Biochemist: The target is the iron-sulfur cluster assembly protein CyaY from Myxococcota: MERGRFAKLSSKALEHIDDWLGDLEHEDLDVDLAGDVLTLSFSDGGRFIINAHSAAGQIWMAANKDAWHFDYDEATDRWVASKNGDELMATVARTVGARLGQTITP

The starting antibody Fv, with heavy (H:) and light (L:) chains each numbered sequentially, is: VH: QVQLVQSGSELKKPGASVKVSCKASGYTSALAIMNWVRQAPGQGLEWMGWIEIDEGKPTYAQGFTGRFVFSLDTSVSTAYLQISSLKAEDTAVYYCAREDIGITYPSGDDPYSIVWGQGTTVTVSS VL: DIQMTQSPSTLSASVGDRVTITCRASQSVDNELAWYQQKPGKAPKLLIYKASNLQSGVPSRFSGSGSGTEFTLTISSLQPDDFATYYCQQLGSKHRTFGQGTKLEIK

The predicted pose of the binder on its target:
Amino acid sequence: MERGRFAKLSSKALEHIDDWLGDLEHEDLDVDLAGDVLTLSFSDGGRFIINAHSAAGQIWMAANKDAWHFDYDEATDRWVASKNGDELMATVARTVGARLGQTITP
Amino acid sequence: QVQLVQSGSELKKPGASVKVSCKASGYTSALAIMNWVRQAPGQGLEWMGWIEIDEGKPTYAQGFTGRFVFSLDTSVSTAYLQISSLKAEDTAVYYCAREDIGITYPSGDDPYSIVWGQGTTVTVSS
Amino acid sequence: DIQMTQSPSTLSASVGDRVTITCRASQSVDNELAWYQQKPGKAPKLLIYKASNLQSGVPSRFSGSGSGTEFTLTISSLQPDDFATYYCQQLGSKHRTFGQGTKLEIK
Repeated sequence: MERGRFAKLSSKALEHIDDWLGDLEHEDLDVDLAGDVLTLSFSDGGRFIINAHSAAGQIWMAANKDAWHFDYDEATDRWVASKNGDELMATVARTVGARLGQTITP
Repeated sequence: QVQLVQSGSELKKPGASVKVSCKASGYTSALAIMNWVRQAPGQGLEWMGWIEIDEGKPTYAQGFTGRFVFSLDTSVSTAYLQISSLKAEDTAVYYCAREDIGITYPSGDDPYSIVWGQGTTVTVSS
Repeated sequence: DIQMTQSPSTLSASVGDRVTITCRASQSVDNELAWYQQKPGKAPKLLIYKASNLQSGVPSRFSGSGSGTEFTLTISSLQPDDFATYYCQQLGSKHRTFGQGTKLEIK
């Protein structure tokens, strides 16, 4: 993927997640987007990281002890981890929801 | 605070093999890659490639896709660079450099961290 | 691969001088550029990441600027400890590349 296109698509994805999780206004979750790094900070001290990794052309995510490398799927307009088929938005919803003890919908 | 300790200097003959180790300590990181960098005597820095710590997937720079192999032993937090069929032009200092993404000190430290090993001198002479 | 060209190759300066080292990429790397300092027999030390961000513990006399294809490292008032070789590295592509280095020597 061309660098400029990756930057646009990945920035859109990170900004969307930032807006979505920020709009929850959950007292146990702080969301911070700084450049290409989105940090989800939980009141228990845990953190999830979502990063637009331009050199790899992928969105990288770490949550708990797991990590994902998402490729953009042009056909579906989604970010998908080729290793296991996990989709970015669903993965964020699942991992954040599990951490907060409630169901989170994209 | 990640620390990287590399194995000691190596003196080898042409045609031999060498395996350089790089042990990481003192940290927990969610996302990391280990770079390998070569510096021949009197020369600049040359990026050889990286290995993804979580998936063990290597990426090799152009010119390093043959005799150079990156690997991991996660049970001892160690990355390896193996060079086979050594040539005189392989004489260099070899560095490991670890990039951690999202490792931040809560007081607003950088979202990126790059830590270098001390380097391993490999000398190839007949 | 993206070619990185540093200039000058060697720079002679005196303590207290303001020095500028430049790095040019053959194609845009956005802000994905790092600056390193290396002293003889030592591993490189990160000074600047993402073109303009000062790494923790690096003196404030160091600064970075630029984006796209042209980047500058500036030392506002040169100190004795700053005599070293400096490298830029682009991290904007999968195949990263270093500039050839700039040796900063005492005049």

Structural biologist: Every structure and outcome here is a model's prediction, plausible but untested by experiment.

Biochemist: What do H:A30L, H:D54H and H:I103N do, in CDR-H1, H2 and H3 respectively?

Structural biologist: They are predicted to strengthen binding, so this becomes the parent. Alanine only grazes the target, whose residues carry no prefix, while leucine reaches K65 and D66. H:N103 adds a hydrogen bond to R47, which isoleucine's side chain cannot make. H:H54 keeps A67 but loses H69, and L:K94 loses a backbone bond to A55. No single swap can take the credit.

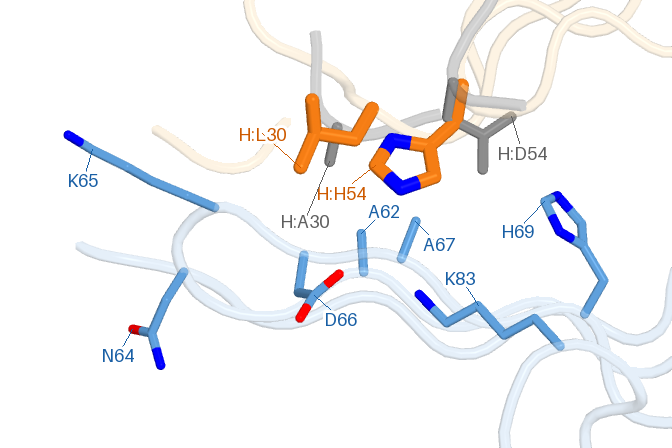
H:D54H and H:A30L near target K65, D66, A67 and H69, with old side chains gray, new ones orange and target residues blue. In every panel, a dashed line is a polar contact in that particular model; the text counts only contacts that most of the models share.

Biochemist: Next, H:N103D with L:D30Y in CDR-L1?

Structural biologist: That scores far below the parent, with no reliable pose. Aspartate might suit R47, but tyrosine cannot keep L:D30's salt bridge to R3, a possible cause.

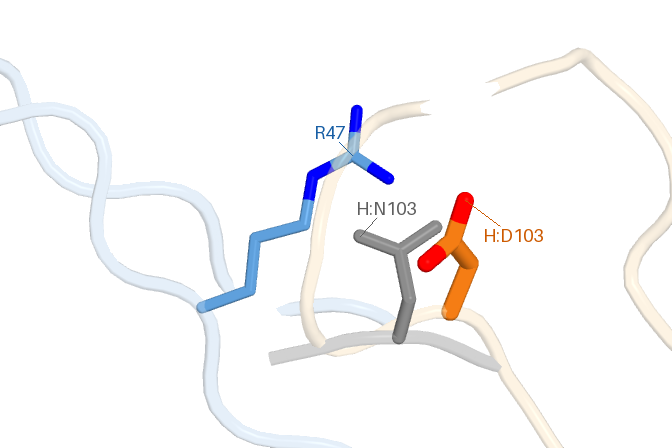
H:N103D beside target R47.

Biochemist: And H:L31F, H:Y112L in CDR-H3 and L:K94Y in CDR-L3?

Structural biologist: Predicted binding is much weaker, and the placement is uncertain. H:L31 nestles against I49, W60, M61 and A62, where phenylalanine may be too bulky. Leucine also lacks the hydroxyl that lets H:Y112 bond to D36 and N51. L:K94 has little contact to lose.

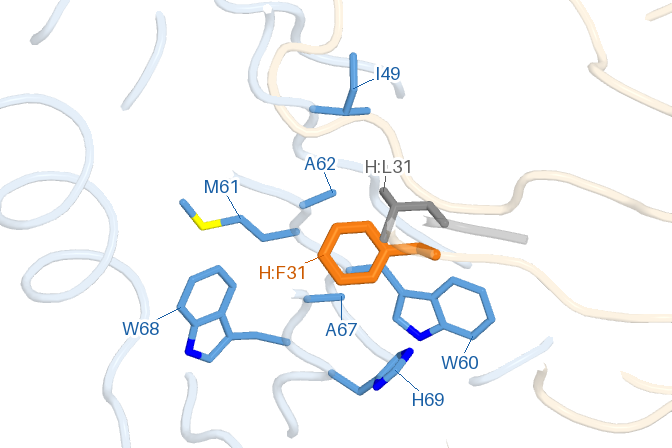
H:L31F overlaid on the parent's pose, near target I49, W60, M61 and A62.

Biochemist: What about H:L30V with H:T104I in CDR-H3?

Structural biologist: The pair is computed to be very unfavorable and yields no trustworthy complex. Valine may fall short of K65 and D66. H:T104 bonds to R47 backbone to backbone, so isoleucine could only disturb that indirectly.

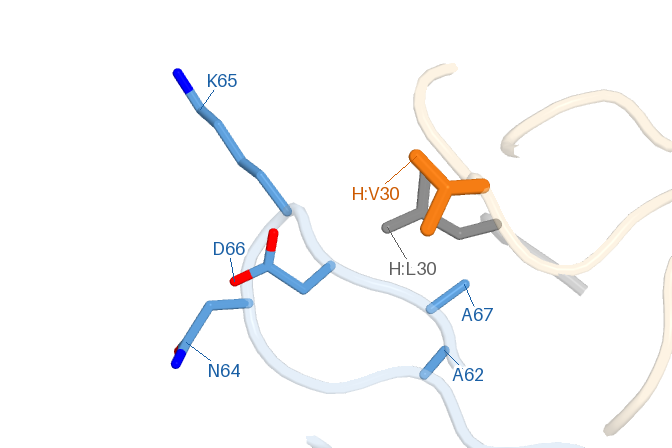
H:L30V near target K65 and D66.

Biochemist: Suppose H:L31F comes with H:E52T in CDR-H2 and H:N103E?

Structural biologist: By the model, that is far less likely to bind. There is no dependable pose, but the shorter threonine may miss H:E52's hydrogen bond to H69, while the other swaps alter contacts with the W60 patch and R47.

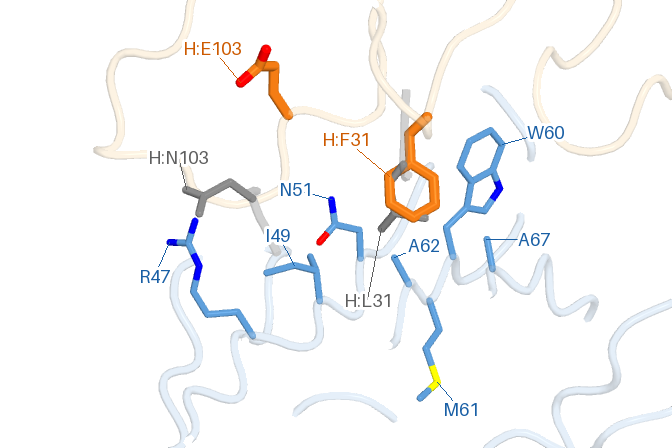
H:L31F and H:N103E near target R47, I49 and W60.

Biochemist: How do three valines fare, H:L31V, H:H54V and H:Y105V?

Structural biologist: Far below the parent, without a settled pose. In the parent, H:H54 rests on A67 and H:Y105, in CDR-H3, merely brushes G45. Valine at H:31 stays hydrophobic but may underfill leucine's space.

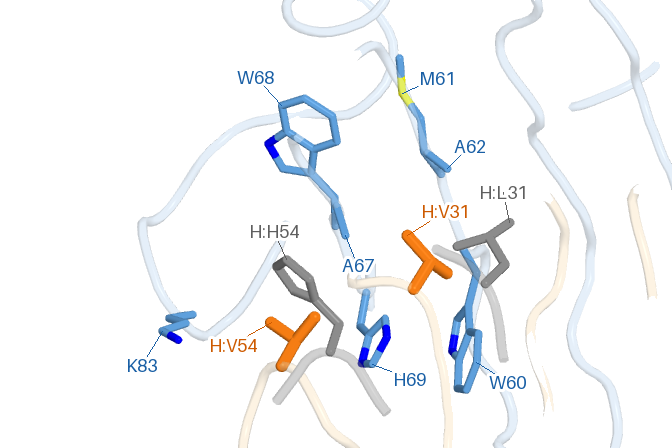
H:L31V and H:H54V near target W60, A62 and A67.

Biochemist: And H:L31S, H:I101T in CDR-H3 and L:K94L?

Structural biologist: They are predicted to weaken binding sharply, and the model cannot place the antibody with confidence. H:L31 and H:I101 both lie against W60, so smaller polar side chains plausibly give up nonpolar packing there.

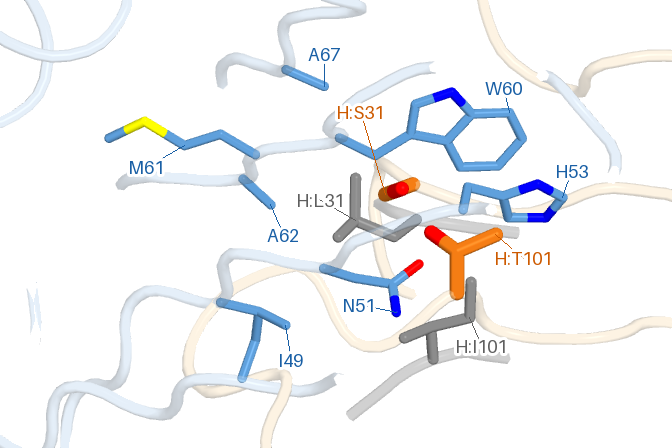
H:L31S and H:I101T overlaid on the parent's pose, near target I49, N51 and W60.

Biochemist: What does H:P111L do alone, in CDR-H3?

Structural biologist: It scores above the parent and is carried forward. Proline touches V37, whereas leucine covers both V37 and A34. Its longer nonpolar side chain probably suits these small hydrophobic strand residues.

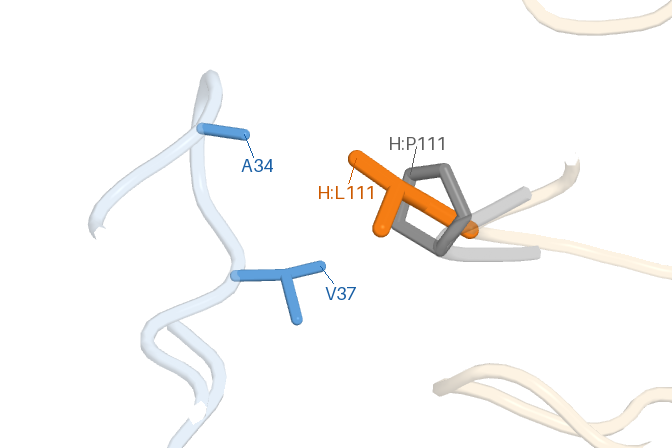
H:P111L beside target A34 and V37.

Biochemist: Then H:I33P in CDR-H1, H:H54D and L:K94V?

Structural biologist: Predicted binding is far weaker, with no credible pose. The parent uses these positions to touch W60, A67 and A56, respectively. The starting design accommodates aspartate at H:54, so I suspect proline, which removes a W60 partner and constrains the backbone.

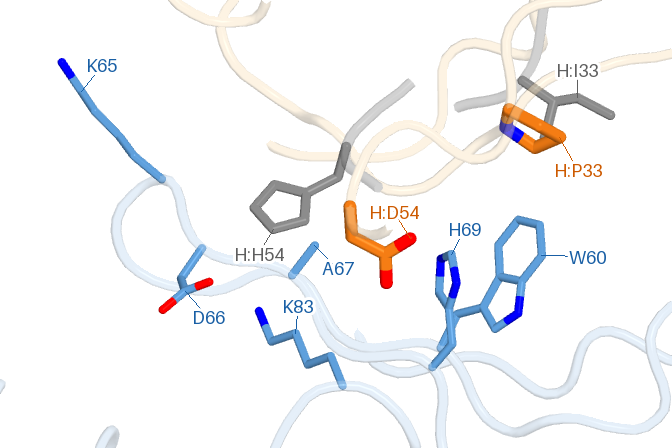
H:H54D and H:I33P near target W60, D66, A67 and H69.

Biochemist: What follows from L:D30N and L:K50Y, the latter in CDR-L2?

Structural biologist: A score far below the parent's. Both salt bridges vanish, L:D30 to R3 and L:K50 to D36, and neither neutral replacement finds a steady partner. L:K94 also leaves A56. Complementary charge seems to matter, though this step cannot separate the two bridges.

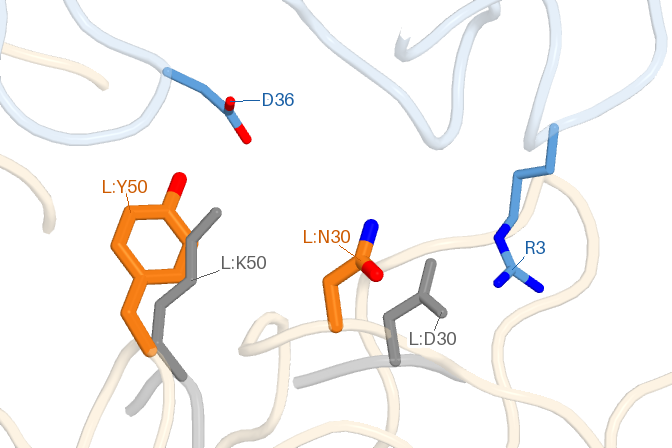
L:K50Y and L:D30N with target R3 and D36.

Biochemist: How about H:L30S, L:K50R and L:G92P in CDR-L3?

Structural biologist: The set is computed to be strongly unfavorable, leaving the pose unresolved. Arginine keeps the charge facing D36, but serine offers little packing against K65 and D66, and proline could distort the backbone that bonds to R3.

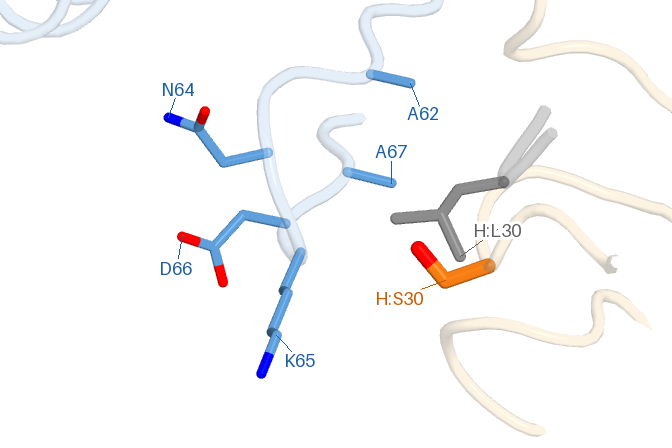
H:L30S overlaid on the parent's pose, near target K65 and D66.

Biochemist: And H:L30P, L:E32Y in CDR-L1 and L:G92Q?

Structural biologist: Much less likely to bind, by the model. Tyrosine replaces an acid near the acidic D36 with a hydrogen bond to it, and glutamine bonds to S54. However, the backbone bond to R3 gives way to packing, H:30 trades K65 and D66 for A62, and L:K94 loses A56. These mixed changes don't clearly explain so large a drop.

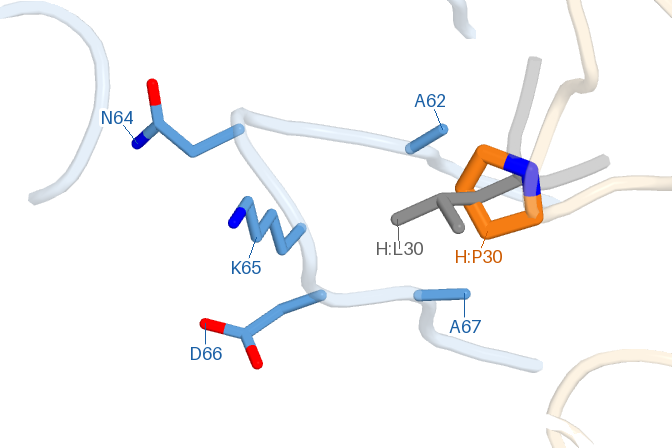
H:L30P near target A62, K65 and D66.

Biochemist: What about L:E32D with L:G92V?

Structural biologist: It scores about level, so the parent stays. The shorter acid no longer crowds D36 but only skims S54. Valine leans on R3 without the backbone bond, and H:E55 loses a hydrogen bond to H69. Gains and losses may cancel.

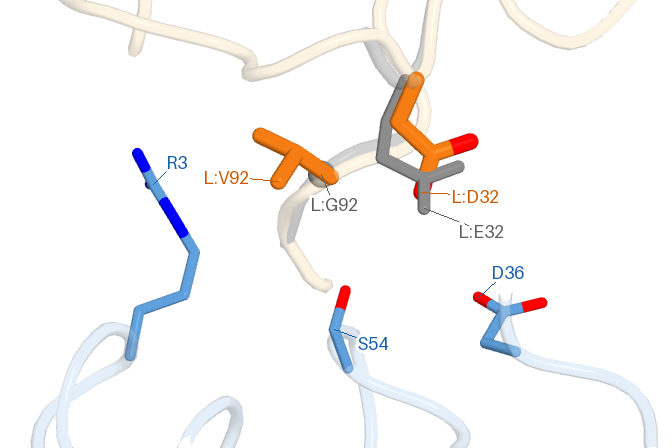
L:G92V and L:E32D near target R3, D36 and S54.

Biochemist: Next, H:W50Y in CDR-H2, H:G102N in CDR-H3 and L:D30N?

Structural biologist: These are predicted to weaken binding greatly, and no convincing pose emerges. The ring facing H53 shrinks, a glycine beside I49 gains bulk, and the charge pairing with R3 goes. Any of these could be responsible.

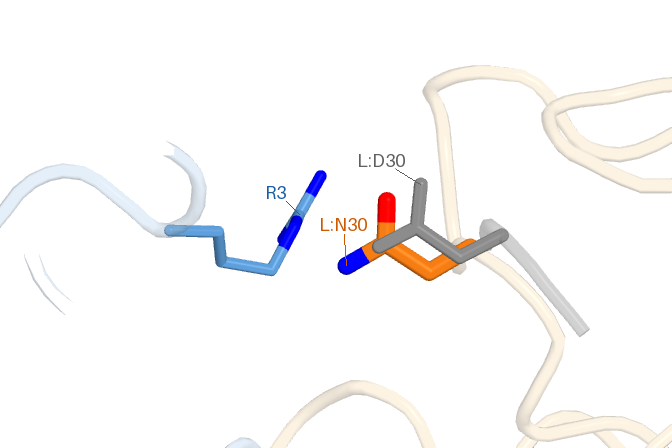
L:D30N beside target R3.

Biochemist: And H:Y105D by itself?

Structural biologist: Predicted binding is weaker. Tyrosine has no steady target contact in this parent, aspartate hardly reaches R47, and H:N103 gains a backbone bond to R47. The contacts don't account for the loss; perhaps tyrosine supports the loop's shape.

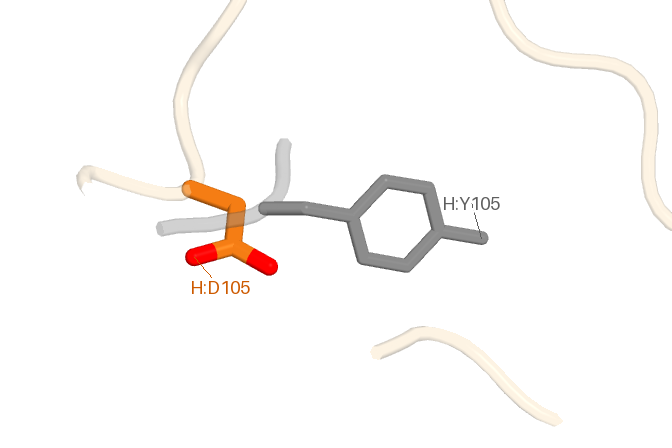
H:Y105D, with no target residue close enough to draw.

Biochemist: What do H:G108Y in CDR-H3 and L:E32D give?

Structural biologist: The pair is computed to be favorable and is kept. Instead of sitting near the like-charged D36, L:D32 forms a salt bridge with R3 and a hydrogen bond to S54. Tyrosine just brushes R47, where glycine has no steady contact, and H:H54 gains packing and a hydrogen bond with D66. Since L:E32D gives no net gain alongside L:G92V, its value may depend on context, or tyrosine may contribute.

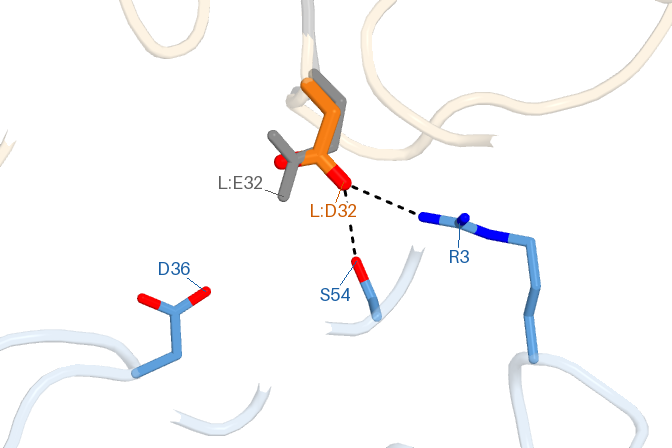
L:E32D with target R3, D36 and S54.

Biochemist: Which design comes out best overall?

Structural biologist: This last one, carrying H:A30L, H:D54H, H:I103N, H:G108Y, H:P111L and L:E32D. It scores far above the start, with a moderately confident interface.

Its sequence is: VH: QVQLVQSGSELKKPGASVKVSCKASGYTSLLAIMNWVRQAPGQGLEWMGWIEIHEGKPTYAQGFTGRFVFSLDTSVSTAYLQISSLKAEDTAVYYCAREDIGNTYPSYDDLYSIVWGQGTTVTVSS VL: DIQMTQSPSTLSASVGDRVTITCRASQSVDNDLAWYQQKPGKAPKLLIYKASNLQSGVPSRFSGSGSGTEFTLTISSLQPDDFATYYCQQLGSKHRTFGQGTKLEIK

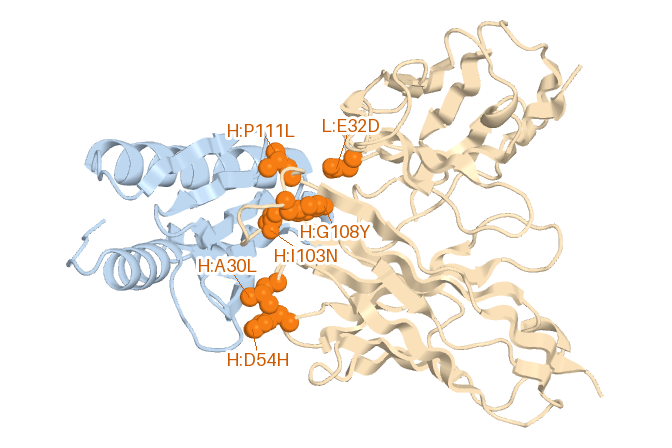
The final complex, with the target pale blue, the binder pale orange and side chains differing from the start as orange spheres.

Biochemist: So what does this target want from a binder?

Structural biologist: The predictions favor aliphatic side chains at H:31, H:33 and H:101 around W60, leucine at H:30 against K65 and D66, and leucine at H:111 against V37. Around these, they favor matched polar partners: acids at L:30 and L:32 for R3, lysine at L:50 and tyrosine at H:112 for D36, glutamate at H:52 for H69, and histidine at H:54 for D66. Backbone bonds from CDR-H3 to R47 and from L:G92 to R3 complete the interface.

They disfavor aspartate at H:105 and, with less certainty because those swaps come in groups, resizing H:L31, neutralizing the salt bridges, or putting proline at H:30, H:33 or L:92.